# Editing an antibody against ZapA

The target was cell division protein ZapA, from Bacillaceae.

Target sequence (residues named without a prefix): MSGKQKNKTTITIYGQPFTIVGSENTSHIRDVAESVDDTMRDLDLKHPYLGMNRLAILAAVNVTNDYAKLQKAYEQLKQDYDLLQTYIRKEEKLKDA

Starting antibody Fv (heavy chain H: and light chain L:, each numbered sequentially): VH: EVQLVESGGGLVQPGGSLRLSCAASGFDSSFRRMHWVRQAPGKGLEWVASIRTLVGRKSYADSVKGRFTISADTSKNTAYLQMNSLRAEDTAVYYCARAIYYLDPEQTTRALAYWGQGTLVTVSS VL: DIQMTQSPSSLSASVGDRVTITCRASQSVRNNLAWYQQKPGKAPKLLIYSASSLQSGVPSRFSGSRSGTDFTLTISSLQPEDFATYYCQQDFASTSTFGQGTKVEIK

A model of the two together, with the target as the first chain:
């Protein structure tokens, strides 16, 4: 038996139906779809003359920008964690010495 | 079967803090979008905040931005509202509510199909 | 932000009357409008979703309609249990707004 199972999830984003095939569960796929839909609705309010295709492209830009910001925050947190671990190892080494 | 229970309300002085909790039970799956809605004594409903739990995206009313923080712990099916720098005008019954999504040919719609009974927050000197 | 203007703020009516409450959105919310009933000391209860769809368990005397940015809740024959405050709510994008409410009092 393979360790992989493909789910087939039908979603609607900004009135457009899609079928997504993948390993993520249905609840996760729907929550991702809702997030994209919310992003497109917010952009529609700000840019009322944009067509659907340009709204979708702009949503992808905004989501990618959010990802880049999160990646920077993760790298900073990782650096802080590594510093703390180094300090902890130095304190443990001094106690054992 | 399906239940939302708020807790954490009480009396607090201006400038103080409270944390509200909303425990969800009886749902077949993790909640996806939770709201806080408040009602001052004798006044109407005011939307306060919402969270999409899996992606963690949050939205706030202008009246509470910078002072309130919504969060969720999906492993406990619980949403939270951290309220800081409280003011007299924050005195209200605070409801949590869960949105349900409805099919629509143009756009998916949503409405607050499930509500808790509310928890009273009083901000008074 | 999308403003929701609800009218009237209050009304008095007799049992059996037809009651109409209106909400106007400051811009298009399409069908992202719901109606709620709230009785004193109780949480709100969903009546109408998607502008005109009746929530399960709600009596058929309640109905909703849309014309552009104008939305209407109608109670076709008012009953004693219908005295309450009614709210509309838009949930079009990331933020949401309630109307100011309409108190329906029985004469």
């Amino acid at each position: 038996m393979s360790g992989k199972q493909k789910n087939k999830t039908t979603i609607t984003i900004y009135g457009q139906p899609f079928t997504i095939v993948g390993s993520e569960n249905t609840s996760h796929i729907r929550d991702v779809a809702e997030s994209v839909d919310d992003t497109m609705r917010d952009l529609d309010l700000k840019h009322p003359y944009l067509g659907m295709n340009r709204l979708a492209i702009l949503a992808a830009v905004n989501v990618t920008n959010d990802y880049a910001k999160l990646q920077k925050a993760y790298e900073q947190l990782k650096q802080d964690y590594d510093l703390l671990q180094t300090y902890i190892r130095k304190e443990e080494k001094l106690k054992d010495a | 079967e399906v239940q939302l229970v708020e807790s954490g309300g009480g009396l607090v002085q201006p400038g103080g803090s409270l944390r509200l909790s909303c425990a969800a039970s009886g749902f077949d799956s993790s909640f996806r979008r939770m709201h806080w809605v408040r009602q001052a004594p004798g006044k109407g409903l005011e939307w306060v905040a919402s969270i999409r739990t899996l992606v963690g995206r949050k939205s706030y009313a202008d009246s509470v931005k910078g002072r309130f923080t919504i969060s969720a712990d999906t492993s406990k099916n619980t949403a939270y509202l951290q309220m800081n720098s409280l003011r007299a005008e924050d005195t209200a019954v605070y409801y949590c509510a869960r949105a349900i999504y409805y099919l629509d040919p143009e756009q998916t719609t949503r409405a607050l199909a499930y509500w808790g009974q509310g928890t009273l927050v009083t901000v008074s000197s | 932000d999308i403003q929701m203007t609800q009218s009237p703020s209050s009304l008095s009516a007799s049992v059996g009357d037809r009651v109409t409450i209106t909400c106007r959105a400051s811009q298009s919310v399409r069908n992202n409008l719901a109606w709620y009933q709230q009785k004193p000391g109780k949480a709100p209860k969903l009546l109408i979703y998607s502008a005109s769809s009746l929530q399960s368990g709600v009596p058929s005397r309640f109905s909703g309609s849309r014309s552009g940015t104008d939305f209407t809740l109608t109670i076709s024959s008012l009953q004693p249990e219908d005295f309450a405050t009614y709210y509309c709510q838009q949930d079009f994008a990331s933020t949401s707004t309630f109307g100011q409410g309409t108190k329906v009092e029985i004469k």

Every structure and binding outcome here was computed rather than measured.

## Step 1: H:R110Y

The thing to know about H:R110Y is that it weakened the predicted interaction with the target. In CDR-H3, H:Arg110 had formed a salt bridge with Asp38, despite lying near the positive Arg41. With tyrosine, the antibody could not be placed reliably, perhaps for want of that charge pairing. The starting design remained the running best.

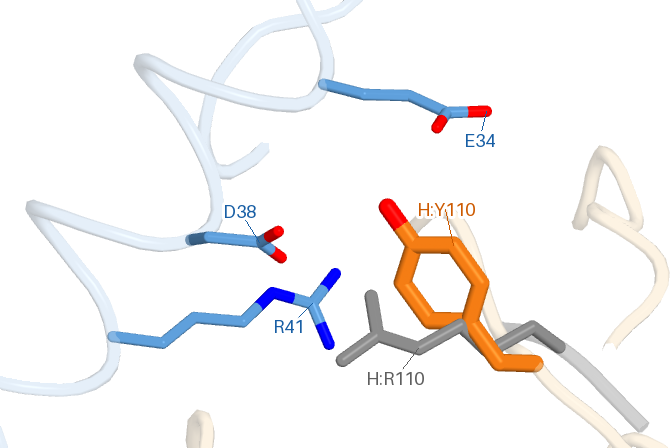
H:R110Y near Glu34, Asp38 and Arg41, with the old side chain gray, the new one orange and target residues blue. Here and below, any dashes link polar atoms that lie close in one sampled model; some don't hold up in repeat predictions, and the text doesn't count them.

## Step 2: H:R33W + H:R52V + H:V55I

For this binder, H:R33W + H:R52V + H:V55I hindered predicted binding and was dropped. H:Arg33 in CDR-H1 and H:Arg52 in CDR-H2 had both paired with Asp38, while H:Val55 only grazed Ser35. No dependable binding arrangement emerged. Removing positive charge beside an acidic helix is a plausible cause, though the edits' effects cannot be separated.

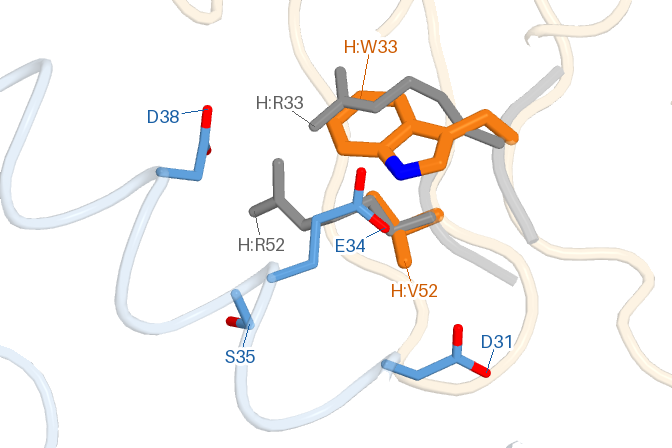
H:R52V and H:R33W with Asp31, Glu34, Ser35 and Asp38.

## Step 3: H:L54F

Here H:L54F raised predicted binding and became the running best. H:Leu54 in CDR-H2 had rested against Asp31. Phenylalanine also reached His28 and Val32, suggesting that its broad, nonpolar ring covered this stretch of helix better. Elsewhere, L:Gln27 began packing against Leu45.

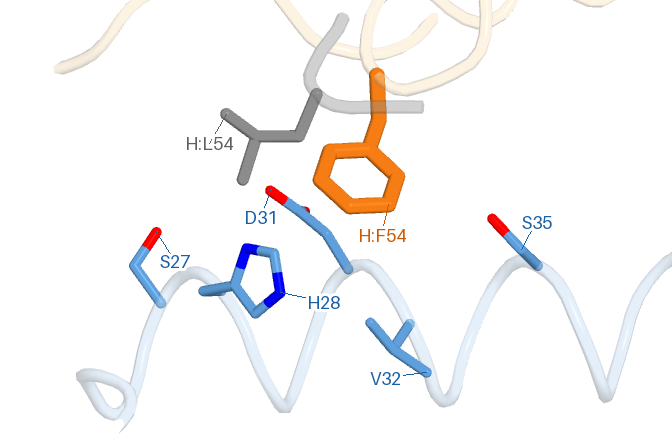
H:L54F with His28, Asp31 and Val32.

## Step 4: H:R32I

The thing to know about H:R32I is that it weakened the modelled interaction, so it was discarded. H:Arg32 in CDR-H1 had made salt bridges with Asp31 and Glu34. Isoleucine is short and uncharged and can offer neither, which may explain why the complex's geometry became uncertain.

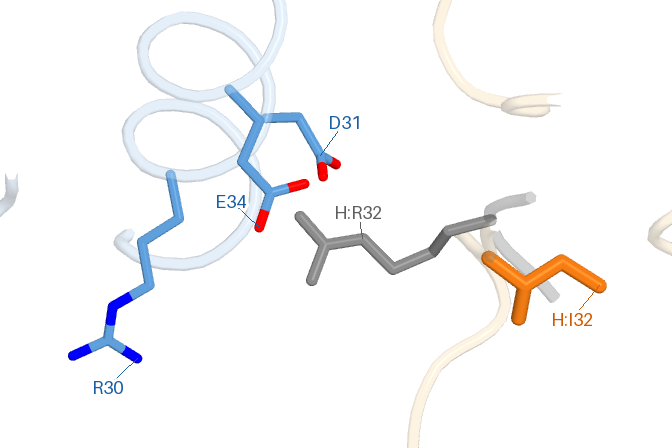
H:R32I with Arg30, Asp31 and Glu34.

## Step 5: H:R33H

For this binder, H:R33H hindered computed binding and was not kept. Histidine, shorter than arginine and usually neutral, lost the Asp38 salt bridge and found no lasting replacement. Light-chain contacts with Arg41 and Leu45 also slipped, hinting that H:Arg33 helped seat the whole antibody.

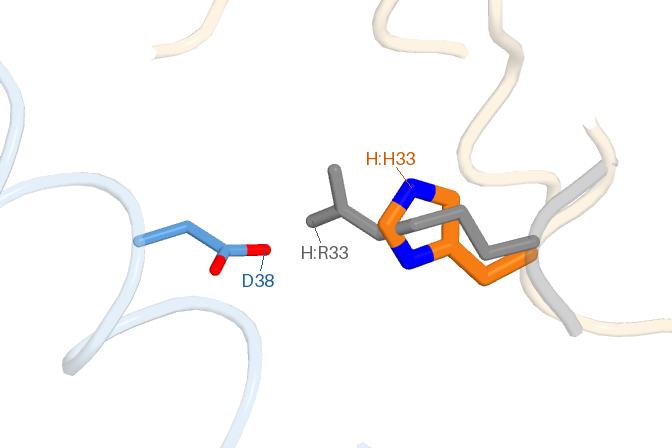
H:R33H with Asp38.

## Step 6: L:F92E

Here L:F92E lowered predicted binding, and the running best stood. L:Phe92 in CDR-L3 had packed against Leu45 and made a backbone hydrogen bond to Arg41. Glutamate traded these for packing and a salt bridge with Arg41, while H:Gln107 and L:Ala93 lost their packing on that residue. The new charge pair apparently could not repay those losses.

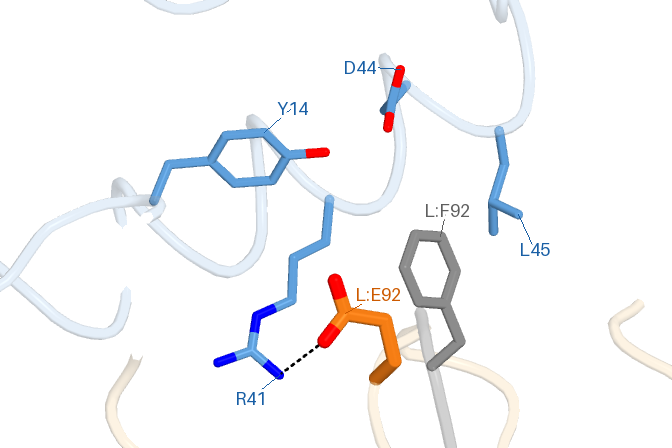
L:F92E with Arg41, Asp44 and Leu45.

## Step 7: H:F54R + H:E106L + L:A93R

The thing to know about H:F54R + H:E106L + L:A93R is that it greatly weakened the predicted interaction and was rejected. H:Phe54 had covered His28, Asp31 and Val32, and H:Glu106 had brushed Tyr14 and Gly15. L:Ala93 had nestled against Arg41, Asp42 and Leu45, where arginine might be crowded. Without a trustworthy model of the complex, no single edit can be blamed.

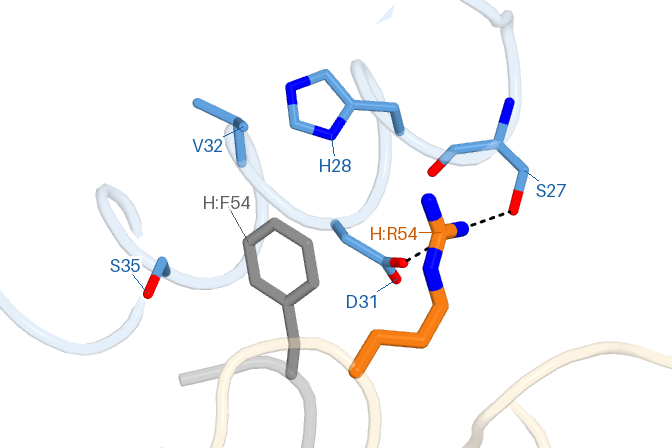
H:F54R with His28, Asp31 and Val32.

## Step 8: H:F54Y

For this binder, H:F54Y hindered predicted binding, so phenylalanine stayed. Tyrosine still packed against His28 and Asp31 and added a hydrogen bond to His28, but it lost Val32. Like leucine before it, it missed the hydrophobic contact that may have set phenylalanine apart.

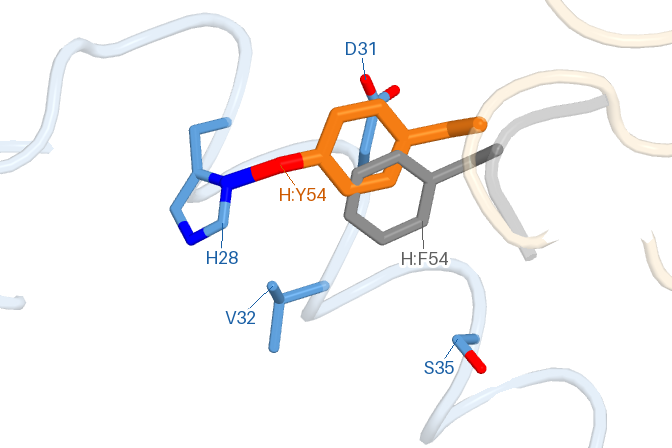
H:F54Y with His28, Asp31 and Val32.

## Step 9: H:L103E

Here H:L103E raised computed binding and joined the running best. Neither leucine nor glutamate at this CDR-H3 position touched the target consistently, and L:Arg30 lost its packing against Tyr14. The contacts do not explain the gain.

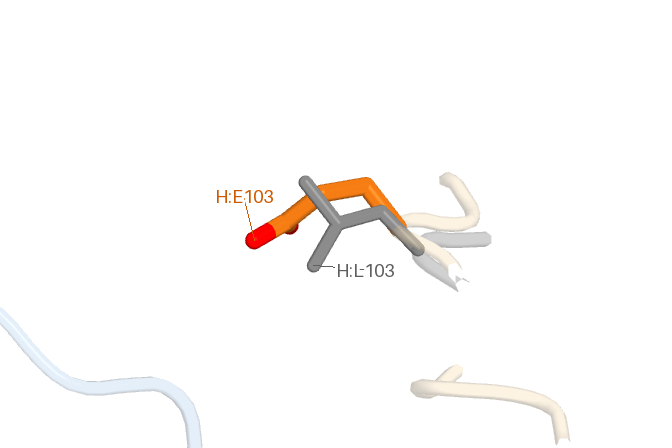
H:L103E, with no target residue close enough to draw.

## Step 10: H:R52Y + H:Y101R + L:F92Y

The thing to know about H:R52Y + H:Y101R + L:F92Y is that it strengthened the predicted interaction, making a new running best. H:Tyr52 gave up arginine's Asp38 salt bridge, but hydrogen-bonded to Asp31 and packed against Glu34 and Ser35. Where H:Tyr101 had simply leaned on Glu34, H:Arg101 formed salt bridges with Asp31 and Glu34 and a hydrogen bond to Ser27, although it lay against the like-charged Arg30.

L:Tyr92 kept phenylalanine's contacts with Arg41 and Leu45 and added a hydrogen bond to Asp44. Nearby, L:Ala93 lost its packing, while H:Arg33 gained a salt bridge with Glu34. Each new side chain could donate hydrogen bonds to the acidic surface, but the credit belongs to the set.

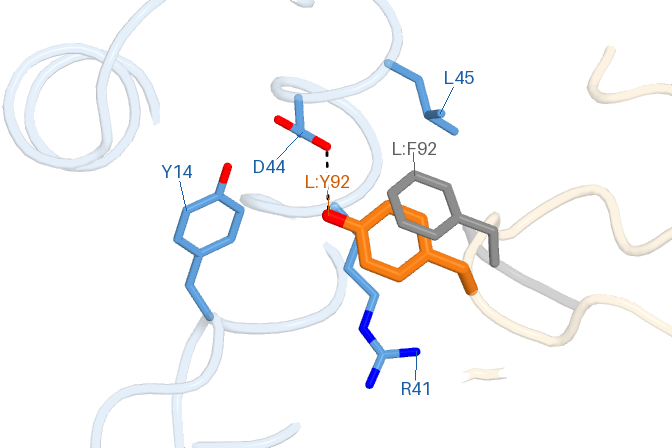
L:F92Y with Arg41, Asp44 and Leu45.

## Step 11: L:D91Y + L:A93S + L:S94T

For this binder, L:D91Y + L:A93S + L:S94T hindered modelled binding and was set aside. In CDR-L3, L:Ser93 packed against Asp42, and L:Thr94 kept serine's hydrogen bonds to Asp42 while adding packing there and on Asp38. However, L:Tyr91 lost aspartate's backbone hydrogen bond to Arg41, and H:Thr108 lost its own. The looser hold on Arg41 may have outweighed the added packing.

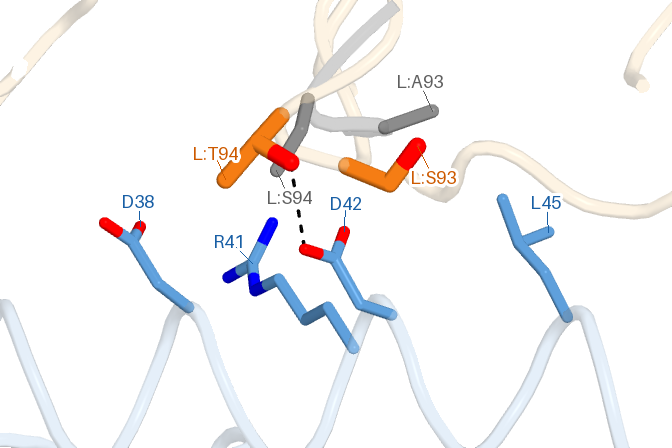
L:S94T and L:A93S with Asp38, Arg41, Asp42 and Leu45.

## Step 12: H:R110Q

Here H:R110Q lowered predicted binding and was not carried forward. H:Arg110 by now paired with both Asp37 and Asp38, whereas neutral glutamine made no stable contact. H:Arg101 picked up those aspartates, evidently without making up the loss. Together with the tyrosine result, this suggests that the position needed positive charge.

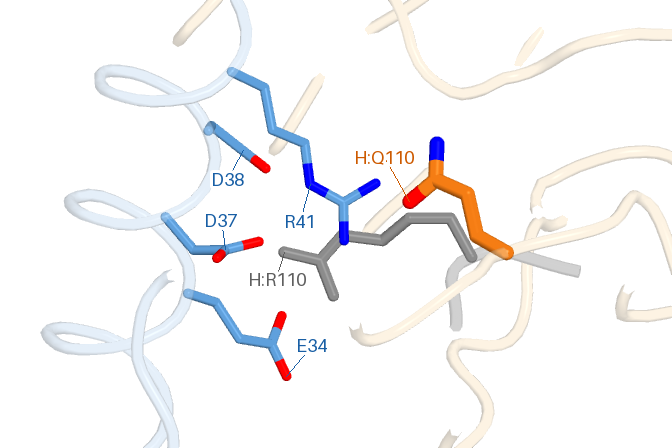
H:R110Q with Asp37, Asp38 and Arg41.

## Step 13: H:P105G + H:T108I + L:S94T

The thing to know about H:P105G + H:T108I + L:S94T is that it weakened the computed interaction and was dropped. H:Pro105 had packed against Thr10 and made a backbone hydrogen bond to Thr12, on a target strand. Flexible glycine kept neither. H:Ile108 lost threonine's Thr12 packing and side-chain hydrogen bond to Arg41, retaining the backbone bond, while L:Thr94 again added packing. A less firmly anchored CDR-H3 is one possible explanation.

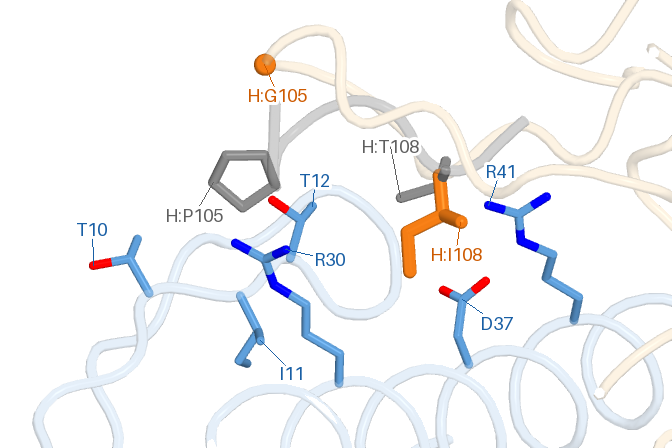
H:T108I and H:P105G with Thr10, Thr12 and Arg41.

## Step 14: H:Y52I + L:R30S + L:N32D

For this binder, H:Y52I + L:R30S + L:N32D hindered predicted binding, leaving the running best unchanged. H:Ile52 only skimmed Asp38, losing tyrosine's contacts with Asp31, Glu34 and Ser35. In CDR-L1, L:Ser30 lost arginine's packing and hydrogen bond with Tyr14. L:Asp32 turned a faint contact with Arg41 into a salt bridge, apparently too little to compensate.

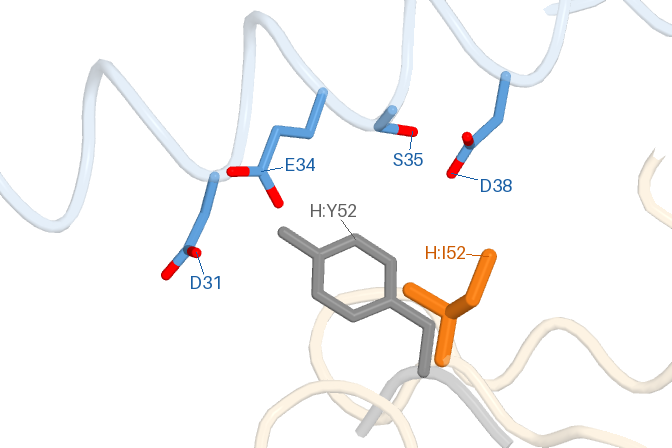
H:Y52I with Asp31, Glu34, Ser35 and Asp38.

## Step 15: H:T108I

Here H:T108I alone lowered predicted binding and was discarded. Threonine had packed against Thr12 and hydrogen-bonded to Arg41 through both backbone and side chain. Isoleucine hardly reached either residue. Both side chains are branched, so the missing hydroxyl or the extra bulk probably mattered.

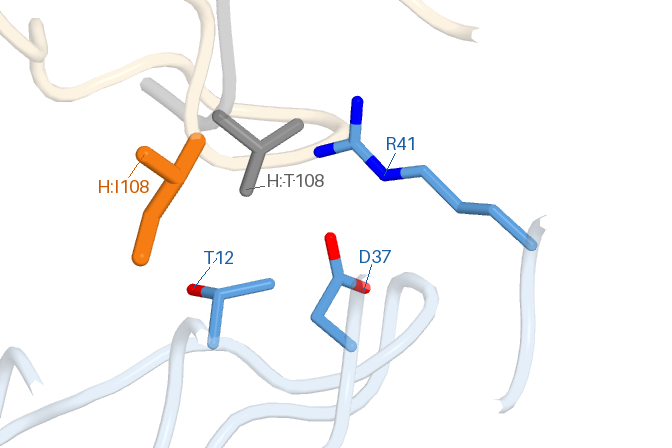
H:T108I with Thr12, Asp37 and Arg41.

## The final design

The best design came from step 10 and carried H:R52Y + H:L54F + H:Y101R + H:L103E + L:F92Y. Its predicted binding was far better than the start's, with moderate confidence in the modelled interface.

Final sequence: VH: EVQLVESGGGLVQPGGSLRLSCAASGFDSSFRRMHWVRQAPGKGLEWVASIYTFVGRKSYADSVKGRFTISADTSKNTAYLQMNSLRAEDTAVYYCARAIRYEDPEQTTRALAYWGQGTLVTVSS VL: DIQMTQSPSSLSASVGDRVTITCRASQSVRNNLAWYQQKPGKAPKLLIYSASSLQSGVPSRFSGSRSGTDFTLTISSLQPEDFATYYCQQDYASTSTFGQGTKVEIK

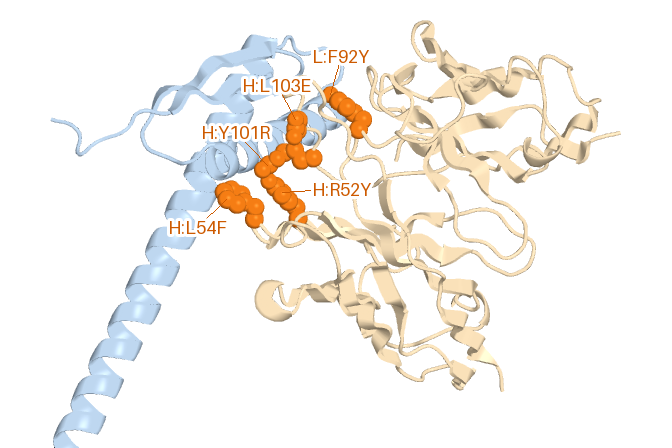
The final complex, with the target pale blue, the binder pale orange and side chains that differ from the start as orange spheres.

## What ZapA wants from a binder

Above all, the predictions favored positive charge facing the acidic helix: H:Arg32 at Asp31 and Glu34, H:Arg33 at Glu34 and Asp38, and H:Arg110 at Asp37 and Asp38. H:Arg57 and H:Arg101 added further salt bridges, though neither was tested alone.

They also favored a nonpolar ring at H:54, reaching Val32, and a small hydroxyl side chain at H:108, between Thr12 and Arg41. Tyrosines at H:52 and L:92 combined packing with hydrogen bonds, but their support came from a joint edit. H:Pro105 against the strand and L:Ser94 at Asp42 extended the interface, and glutamate was preferred to leucine at H:103 for unclear reasons.

The changes to avoid, by these predictions, were neutral replacements for H:Arg32, H:Arg33 or H:Arg110, a hydroxyl on the H:54 ring, isoleucine at H:108, and trading packing or hydrogen bonds for a salt bridge with Arg41.